The target is an antibiotic biosynthesis monooxygenase from Neokomagataea.

Target sequence: MSHAVHVVAIIRVTPERAPELEAELARCLRDTRKEEGSVSYQISKDLEDIGRFTAVEEWASQAAFEAHLKAPHFQALAALSEKLEAKLDIMQLQPLDPAA

Starting nanobody, numbered sequentially along the chain: QVKLEESGGGLVQAGGSLRLSCAASERLPVSAELAWFRQAPGAEREFVAVISWSFESIYYADSVKGRFTISRDNAKVTVYLQMNNLKREDTAVYFCAVSRSYGRNRRPEDYDYWGQGTQVTVSS

Predicted starting complex, target first:
Amino acid sequence: MSHAVHVVAIIRVTPERAPELEAELARCLRDTRKEEGSVSYQISKDLEDIGRFTAVEEWASQAAFEAHLKAPHFQALAALSEKLEAKLDIMQLQPLDPAA
Amino acid sequence: QVKLEESGGGLVQAGGSLRLSCAASERLPVSAELAWFRQAPGAEREFVAVISWSFESIYYADSVKGRFTISRDNAKVTVYLQMNNLKREDTAVYFCAVSRSYGRNRRPEDYDYWGQGTQVTVSS
Repeated sequence: MSHAVHVVAIIRVTPERAPELEAELARCLRDTRKEEGSVSYQISKDLEDIGRFTAVEEWASQAAFEAHLKAPHFQALAALSEKLEAKLDIMQLQPLDPAA
Repeated sequence: QVKLEESGGGLVQAGGSLRLSCAASERLPVSAELAWFRQAPGAEREFVAVISWSFESIYYADSVKGRFTISRDNAKVTVYLQMNNLKREDTAVYFCAVSRSYGRNRRPEDYDYWGQGTQVTVSS
């Protein structure tokens, strides 16, 4: 039985490196939306911290999320993040249920 | 809160080998990195090796490169340090550490959780 996977990722880099990171994130965004198991995927710039980007993601299953992590576009982002000395936090989340 | 438990330390002759293990009490974030540090008496903690929990990133301090191998078993939530061709200068307490963030994590302050350490002693 597959369950949706909800993810928030935060990527932080110095302001000087933000334009280069943003370009790679835009490429990653376009390619990620083409993945079969991507239910929704959006990367946004922090309006008050030019070096901070946030991804809000939903994946059809854990397997879909794990396949995403092995995809070439994600691997390229991870490699660039290391080169730019960015910090990447990835959180898998359980949405709160208001009926509970 | 992640709890880390190291094991596998002990007394070994120079030229010998030991394998350290570090088991985490719960699942780690996808972005996590796990590292080994060591601290000799009277010295500061020294970076040894780091492995990403979910990616292909591995890095070693120059002093251990070619002799030590870091690896992980995601199902057991465990990281290992295979130490070969041990030298007397490798004598130290070895600590396992986890950062929740992927990045360039080479310093002790980059790490959020620490084990209690396991003693490695390399004799004559």

All structures and binding effects here are model predictions, and experiments might show something different.

## Variant 1: R104W

In the binder's CDR3, R104 rests against target E85 and forms a salt bridge with it. Compared with the starting design, the predicted binding outcome for R104W is a wash.

Tryptophan gives up the salt bridge but still lies against E85, suggesting that this charge pair is dispensable here. The starting design remains the current lead.

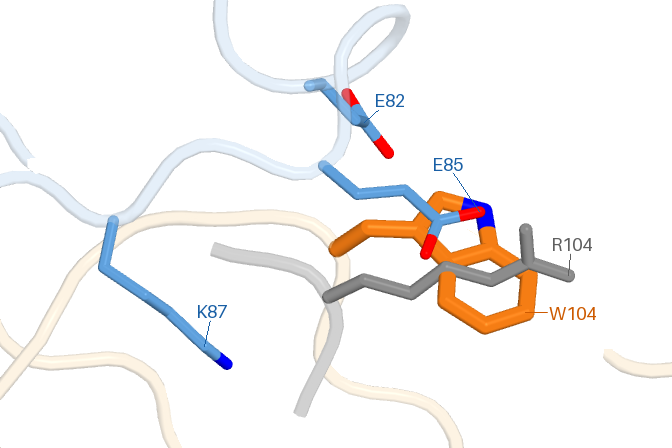
R104W beside target E82, E85 and K87, with the old side chain in gray, the new one in orange and target residues in blue. The close-ups each come from a single predicted structure, whose polar contacts are dashed; only those that persist from model to model count as bonds in the text.

## Variant 2: F55D

The binder's F55, in CDR2, nestles against target F74 and L88. After F55D, the binder shows a large loss in predicted affinity relative to the current lead.

Aspartate makes no lasting contact, and binder V30 loses touch with target I90. A short, charged side chain is probably a poor match for this hydrophobic patch.

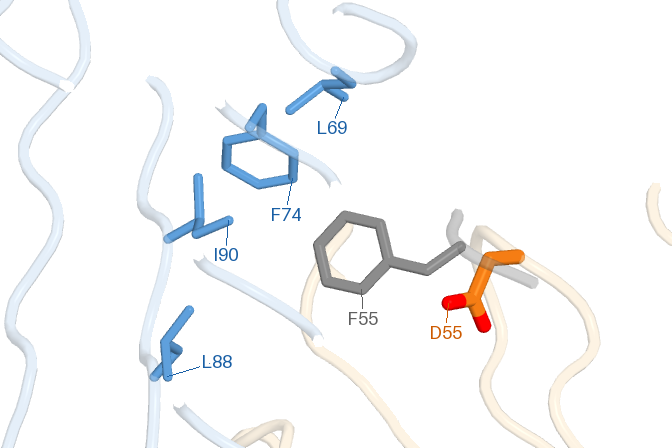
F55D with target L69, F74, L88 and I90.

## Variant 3: F55Y

F55Y adds a hydroxyl to the same binder ring, which sits against target F74 and L88. What follows for modelled binding is severe impairment.

Tyrosine keeps F74 but loses L88, and binder Y102 comes away from target A78. An aromatic ring alone is apparently not enough. Both substitutions at 55 bring in polar oxygen, which is costly to bury without a hydrogen-bond partner.

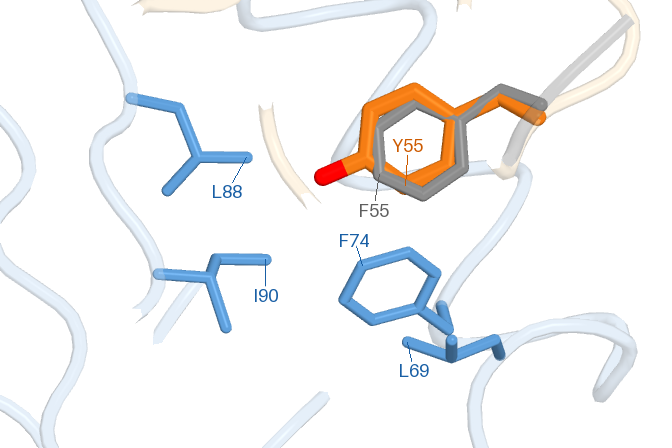
F55Y alongside target L69, F74, L88 and I90.

## Variant 4: R100S

In the binder's CDR3, R100 only grazes target D89. The R100S variant shows essentially unchanged binding in the prediction.

Serine has the same marginal contact, so arginine's length and charge seem to contribute little, even near an acidic residue. The current lead keeps R100.

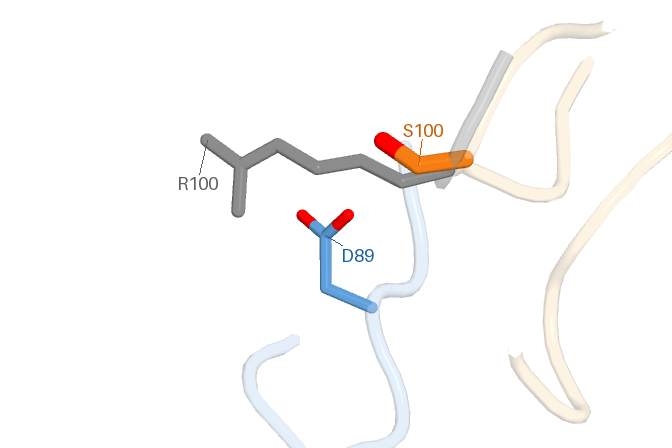
R100S near target D89.

## Variant 5: S31F

The binder's S31, in CDR1, fits against target D89 and I90 and hydrogen-bonds to the I90 backbone. The S31F change is predicted to hurt binding badly.

This variant cannot be placed reliably on the target, so its contacts are unknown. Phenylalanine lacks serine's hydroxyl and may be too bulky for a spot so close to the target's strand.

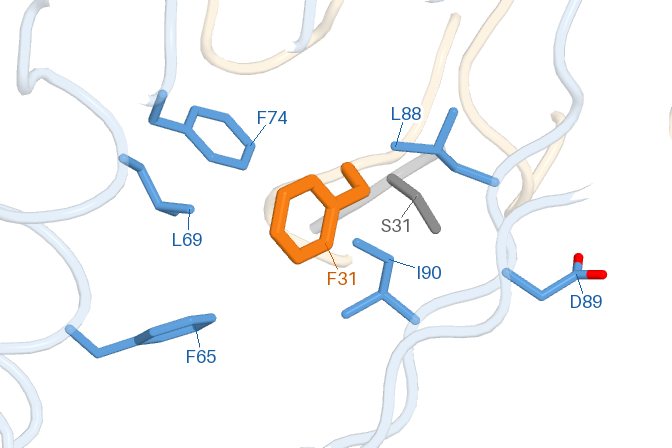
S31F with target residues including L88, D89 and I90.

## Variant 6: Y102V

Binder Y102, in CDR3, touches target A78 and L88, hydrogen-bonds to E82, and pairs its backbone with that of L88. Against the current lead, the computed binding outcome for Y102V is a loss.

Valine preserves both interactions with L88 but reaches neither A78 nor E82, and binder S101 loses its hydrogen bond to target D89. Tyrosine's advantage is probably that it spans from the target's strand to its helix.

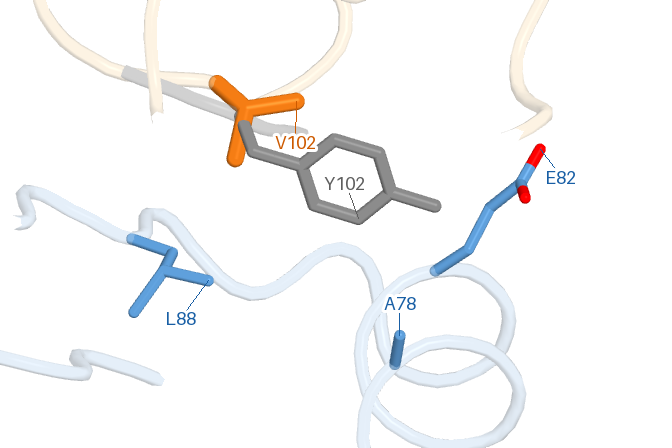
Y102V with target A78, E82 and L88.

## Variant 7: S57N

The binder's S57, in CDR2, makes only glancing contact with target E82. After S57N, the binder shows a gain in predicted affinity over the current lead.

Asparagine also just brushes E82, while binder V30 picks up a contact with target Q92. The local contacts do not explain the gain, which may be indirect. This variant becomes the current lead.

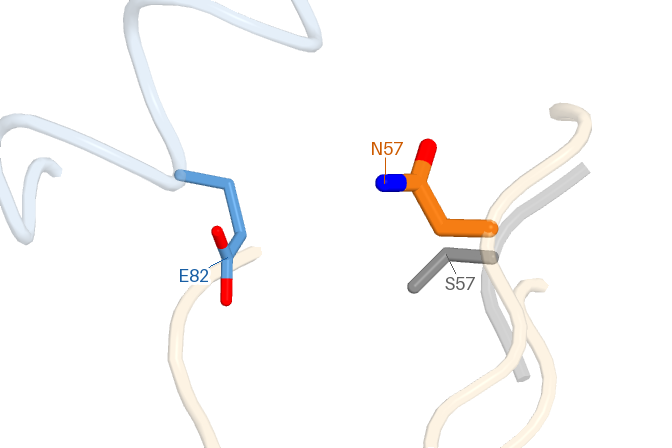
S57N near target E82.

## Variant 8: N57Y

N57Y replaces the binder's new asparagine, which hardly reaches target E82. The predicted result is enhanced binding.

Tyrosine both leans on E82 and hydrogen-bonds to it. Its length likely closes the gap, with the ring supplying contact surface and the hydroxyl a partner for the carboxylate. Y57 is carried forward in the current lead.

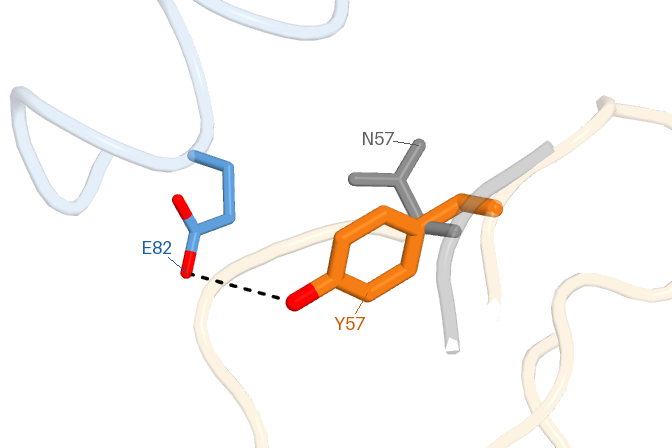
N57Y beside target E82.

## Variant 9: R104K

In the current lead, binder R104 lies against target E82 and E85, and its salt bridge is now with E82. The R104K variant shows about the same modelled binding.

Lysine touches both glutamates and bridges to E85 instead. Binder E56 gains contact with target Q75, while binder Y102 stops resting on E82. One long, positive side chain seems able to stand in for another, and the current lead keeps arginine.

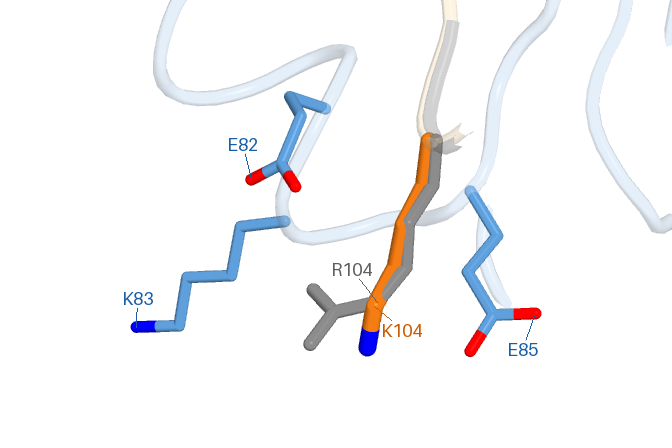
R104K with target E82, K83 and E85.

## Variant 10: P29L

The binder's P29, in CDR1, skims target I90. The P29L change is expected to hurt binding.

Leucine makes no more of I90 than proline does. Farther off, binder R104 gains a salt bridge to target E85 and loses its packing against E82. Proline's rigidity may help shape CDR1, but the contacts offer no clear explanation.

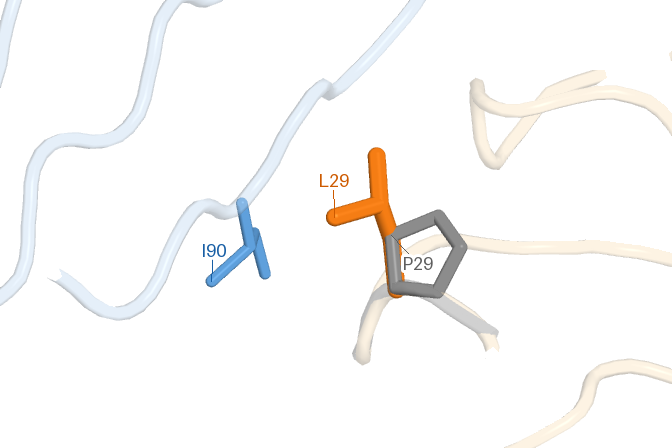
P29L near target I90.

## Variant 11: E56L

Binder E56, in CDR2, has only a faint contact with target Q75. Relative to the current lead, the predicted binding outcome for E56L is a large loss.

Leucine finds no consistent partner. Binder Y102 also loses contact with target E82, and the salt bridge from binder D110 to target K87 disappears. These distant changes suggest that the glutamate influences how the whole binder sits.

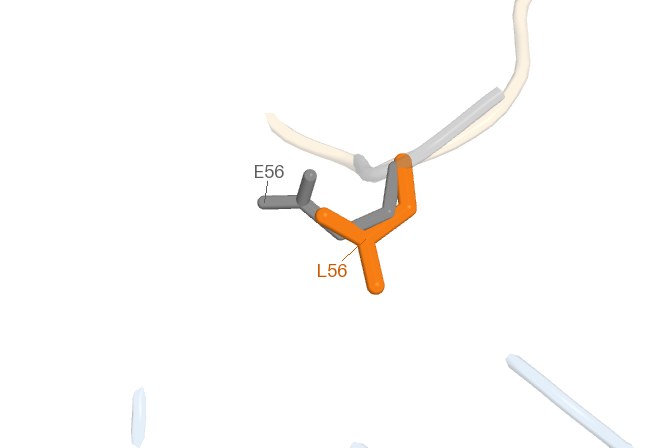
E56L, with the old binder laid onto the new pose and no target residue close enough to draw.

## Variant 12: N105V

In CDR3, binder N105 hydrogen-bonds to target K87. After N105V, computed affinity falls far below that of the current lead.

Valine's side chain cannot accept a hydrogen bond and scarcely meets K87. Binder V30, F55 and R104 lose their packing against target Q92, I90 and E82, respectively, although R104 gains a salt bridge to E85. The polar link to K87 may help hold the wider interface in place.

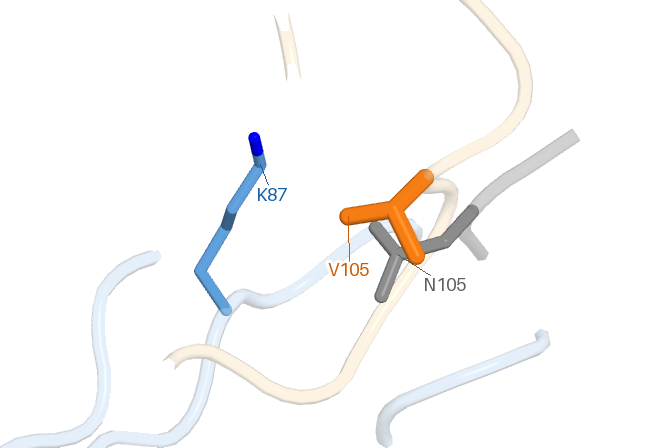
N105V beside target K87.

## Variant 13: E56Y

E56Y puts an aromatic ring in place of the binder glutamate that grazes target Q75. What follows for predicted binding is a major impairment.

Tyrosine does settle against Q75, while binder R104 trades packing against target E82 for a salt bridge with E85. The contacts do not account for so large a drop. Since leucine also fares badly, glutamate's charge or its preference for water may matter more than direct contact.

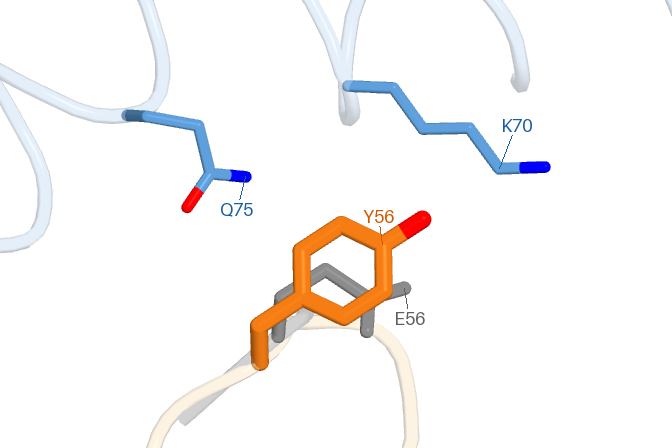
E56Y with target K70 and Q75.

## Variant 14: R104N

Binder R104 lies across target E82 and E85, with a salt bridge to E82. The R104N variant shows poorer predicted binding.

Asparagine keeps E85 but loses E82. It and binder G103 gain backbone hydrogen bonds to target K87, yet binder D110 loses its salt bridge to K87 and binder Y102 its contact with E82. With lysine tolerated, and tryptophan too in the starting design, reach may count for more than charge alone.

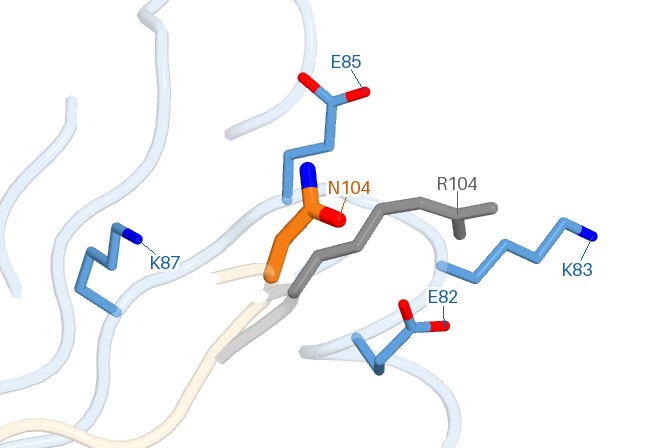
R104N with target E82, K83, E85 and K87.

## Variant 15: Y102I

In the current lead, binder Y102 contacts target A78, E82 and L88 and hydrogen-bonds to the backbones of A78 and L88. The Y102I change sharply hurts modelled binding.

Like valine, isoleucine retains only the L88 interactions. Binder V30, F55 and R104 also lose packing against target Q92, I90 and E82, respectively, while R104 gains a salt bridge to E85. Again, a short, branched side chain seems unable to replace tyrosine's link to the helix.

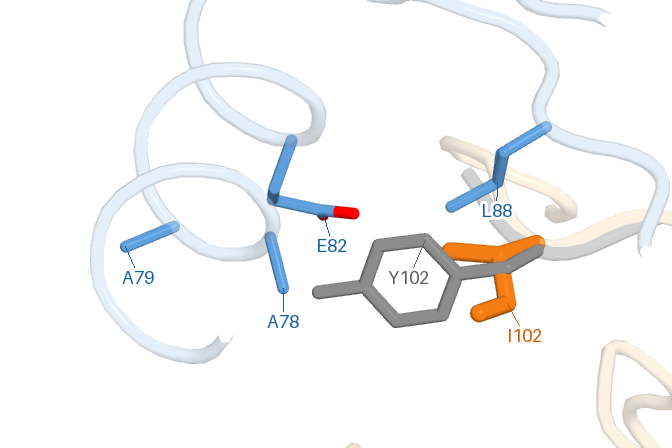
Y102I with target A78, A79, E82 and L88.

## Variant 16: N105L

N105L swaps the binder amide that hydrogen-bonds to target K87 for a nonpolar group of similar size. Compared with the current lead, the predicted binding outcome is a heavy loss.

Leucine has no stable contact with the target. Binder Y102 and R104 gain hydrogen bonds to target E82, the latter to its backbone, but binder Y57 loses its own. Binder V30 and F55 also part from target Q92 and I90. Together with N105V, this points to a need for hydrogen bonding at 105.

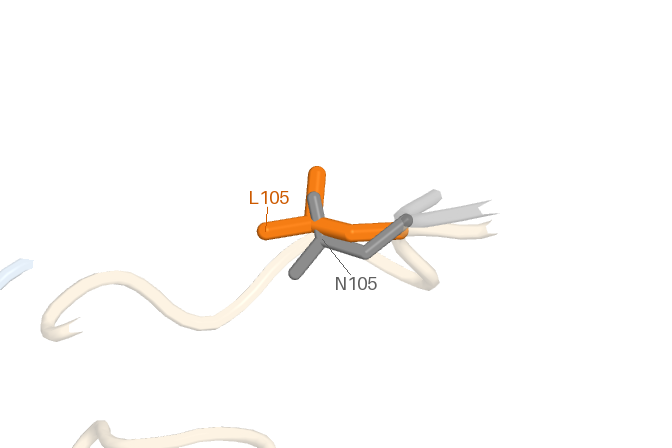
N105L, with the old binder overlaid on the new pose and no target residue near enough to show.

## Variant 17: R27D

The binder's R27, in CDR1, lightly brushes target Q92. After R27D, the binder shows a loss in predicted affinity relative to the current lead.

Aspartate makes no persistent contact, although binder E56 gains a contact with target Q75 and binder R104 a salt bridge to target E85. Reversing the charge may disturb CDR1 or suit the site's acidic residues poorly, but the contacts leave the cause open.

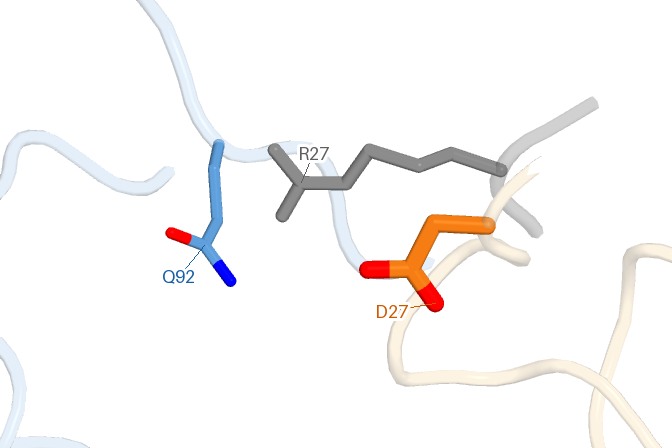
R27D near target Q92.

## What this target wants from a binder

The best design overall is variant 8, which differs from the start only by S57Y, reached through S57N and then N57Y. It is predicted to bind better than the starting nanobody, with moderate confidence in the modelled interface.

Final sequence: QVKLEESGGGLVQAGGSLRLSCAASERLPVSAELAWFRQAPGAEREFVAVISWSFEYIYYADSVKGRFTISRDNAKVTVYLQMNNLKREDTAVYFCAVSRSYGRNRRPEDYDYWGQGTQVTVSS

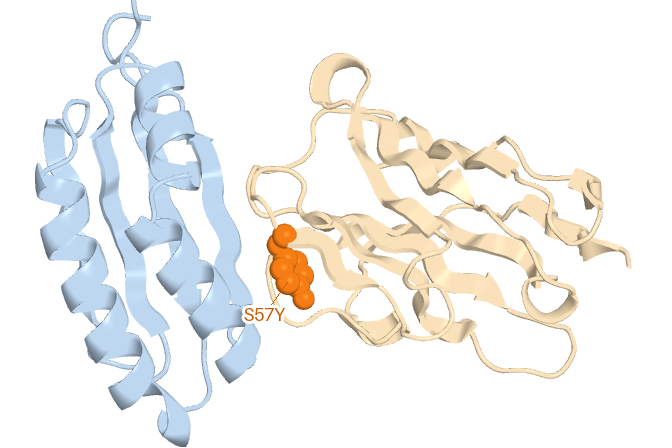
The final complex, with the target in pale blue, the binder in pale orange and the changed side chain, Y57, as orange spheres.

The predictions favor nonpolar side chains over the target's hydrophobic patch, where binder V30 and F55 together cover target F65, L69, F74, L88 and I90. Along the target's strand, they favor small hydrogen-bonding residues, with binder S31 meeting the I90 backbone and binder S101 meeting D89. Tyrosine at binder position 102 ties that strand to the helix at target A78 and E82.

The charged part of the site favors reach and polar partners. Target E82 is met by binder Y57, R104 and R106, and target K87 by binder N105 and D110, though R106 and D110 are untested by substitution. Tyrosine is the best residue tried at 57, and 104 prefers a long side chain such as arginine or lysine.

The predictions argue against added polarity at binder position 55, bulk at 31, short branched residues at 102 and nonpolar residues at 105. They also favor keeping binder R27, P29 and E56. These hardly touch the target, yet every substitution tried there lowers predicted binding.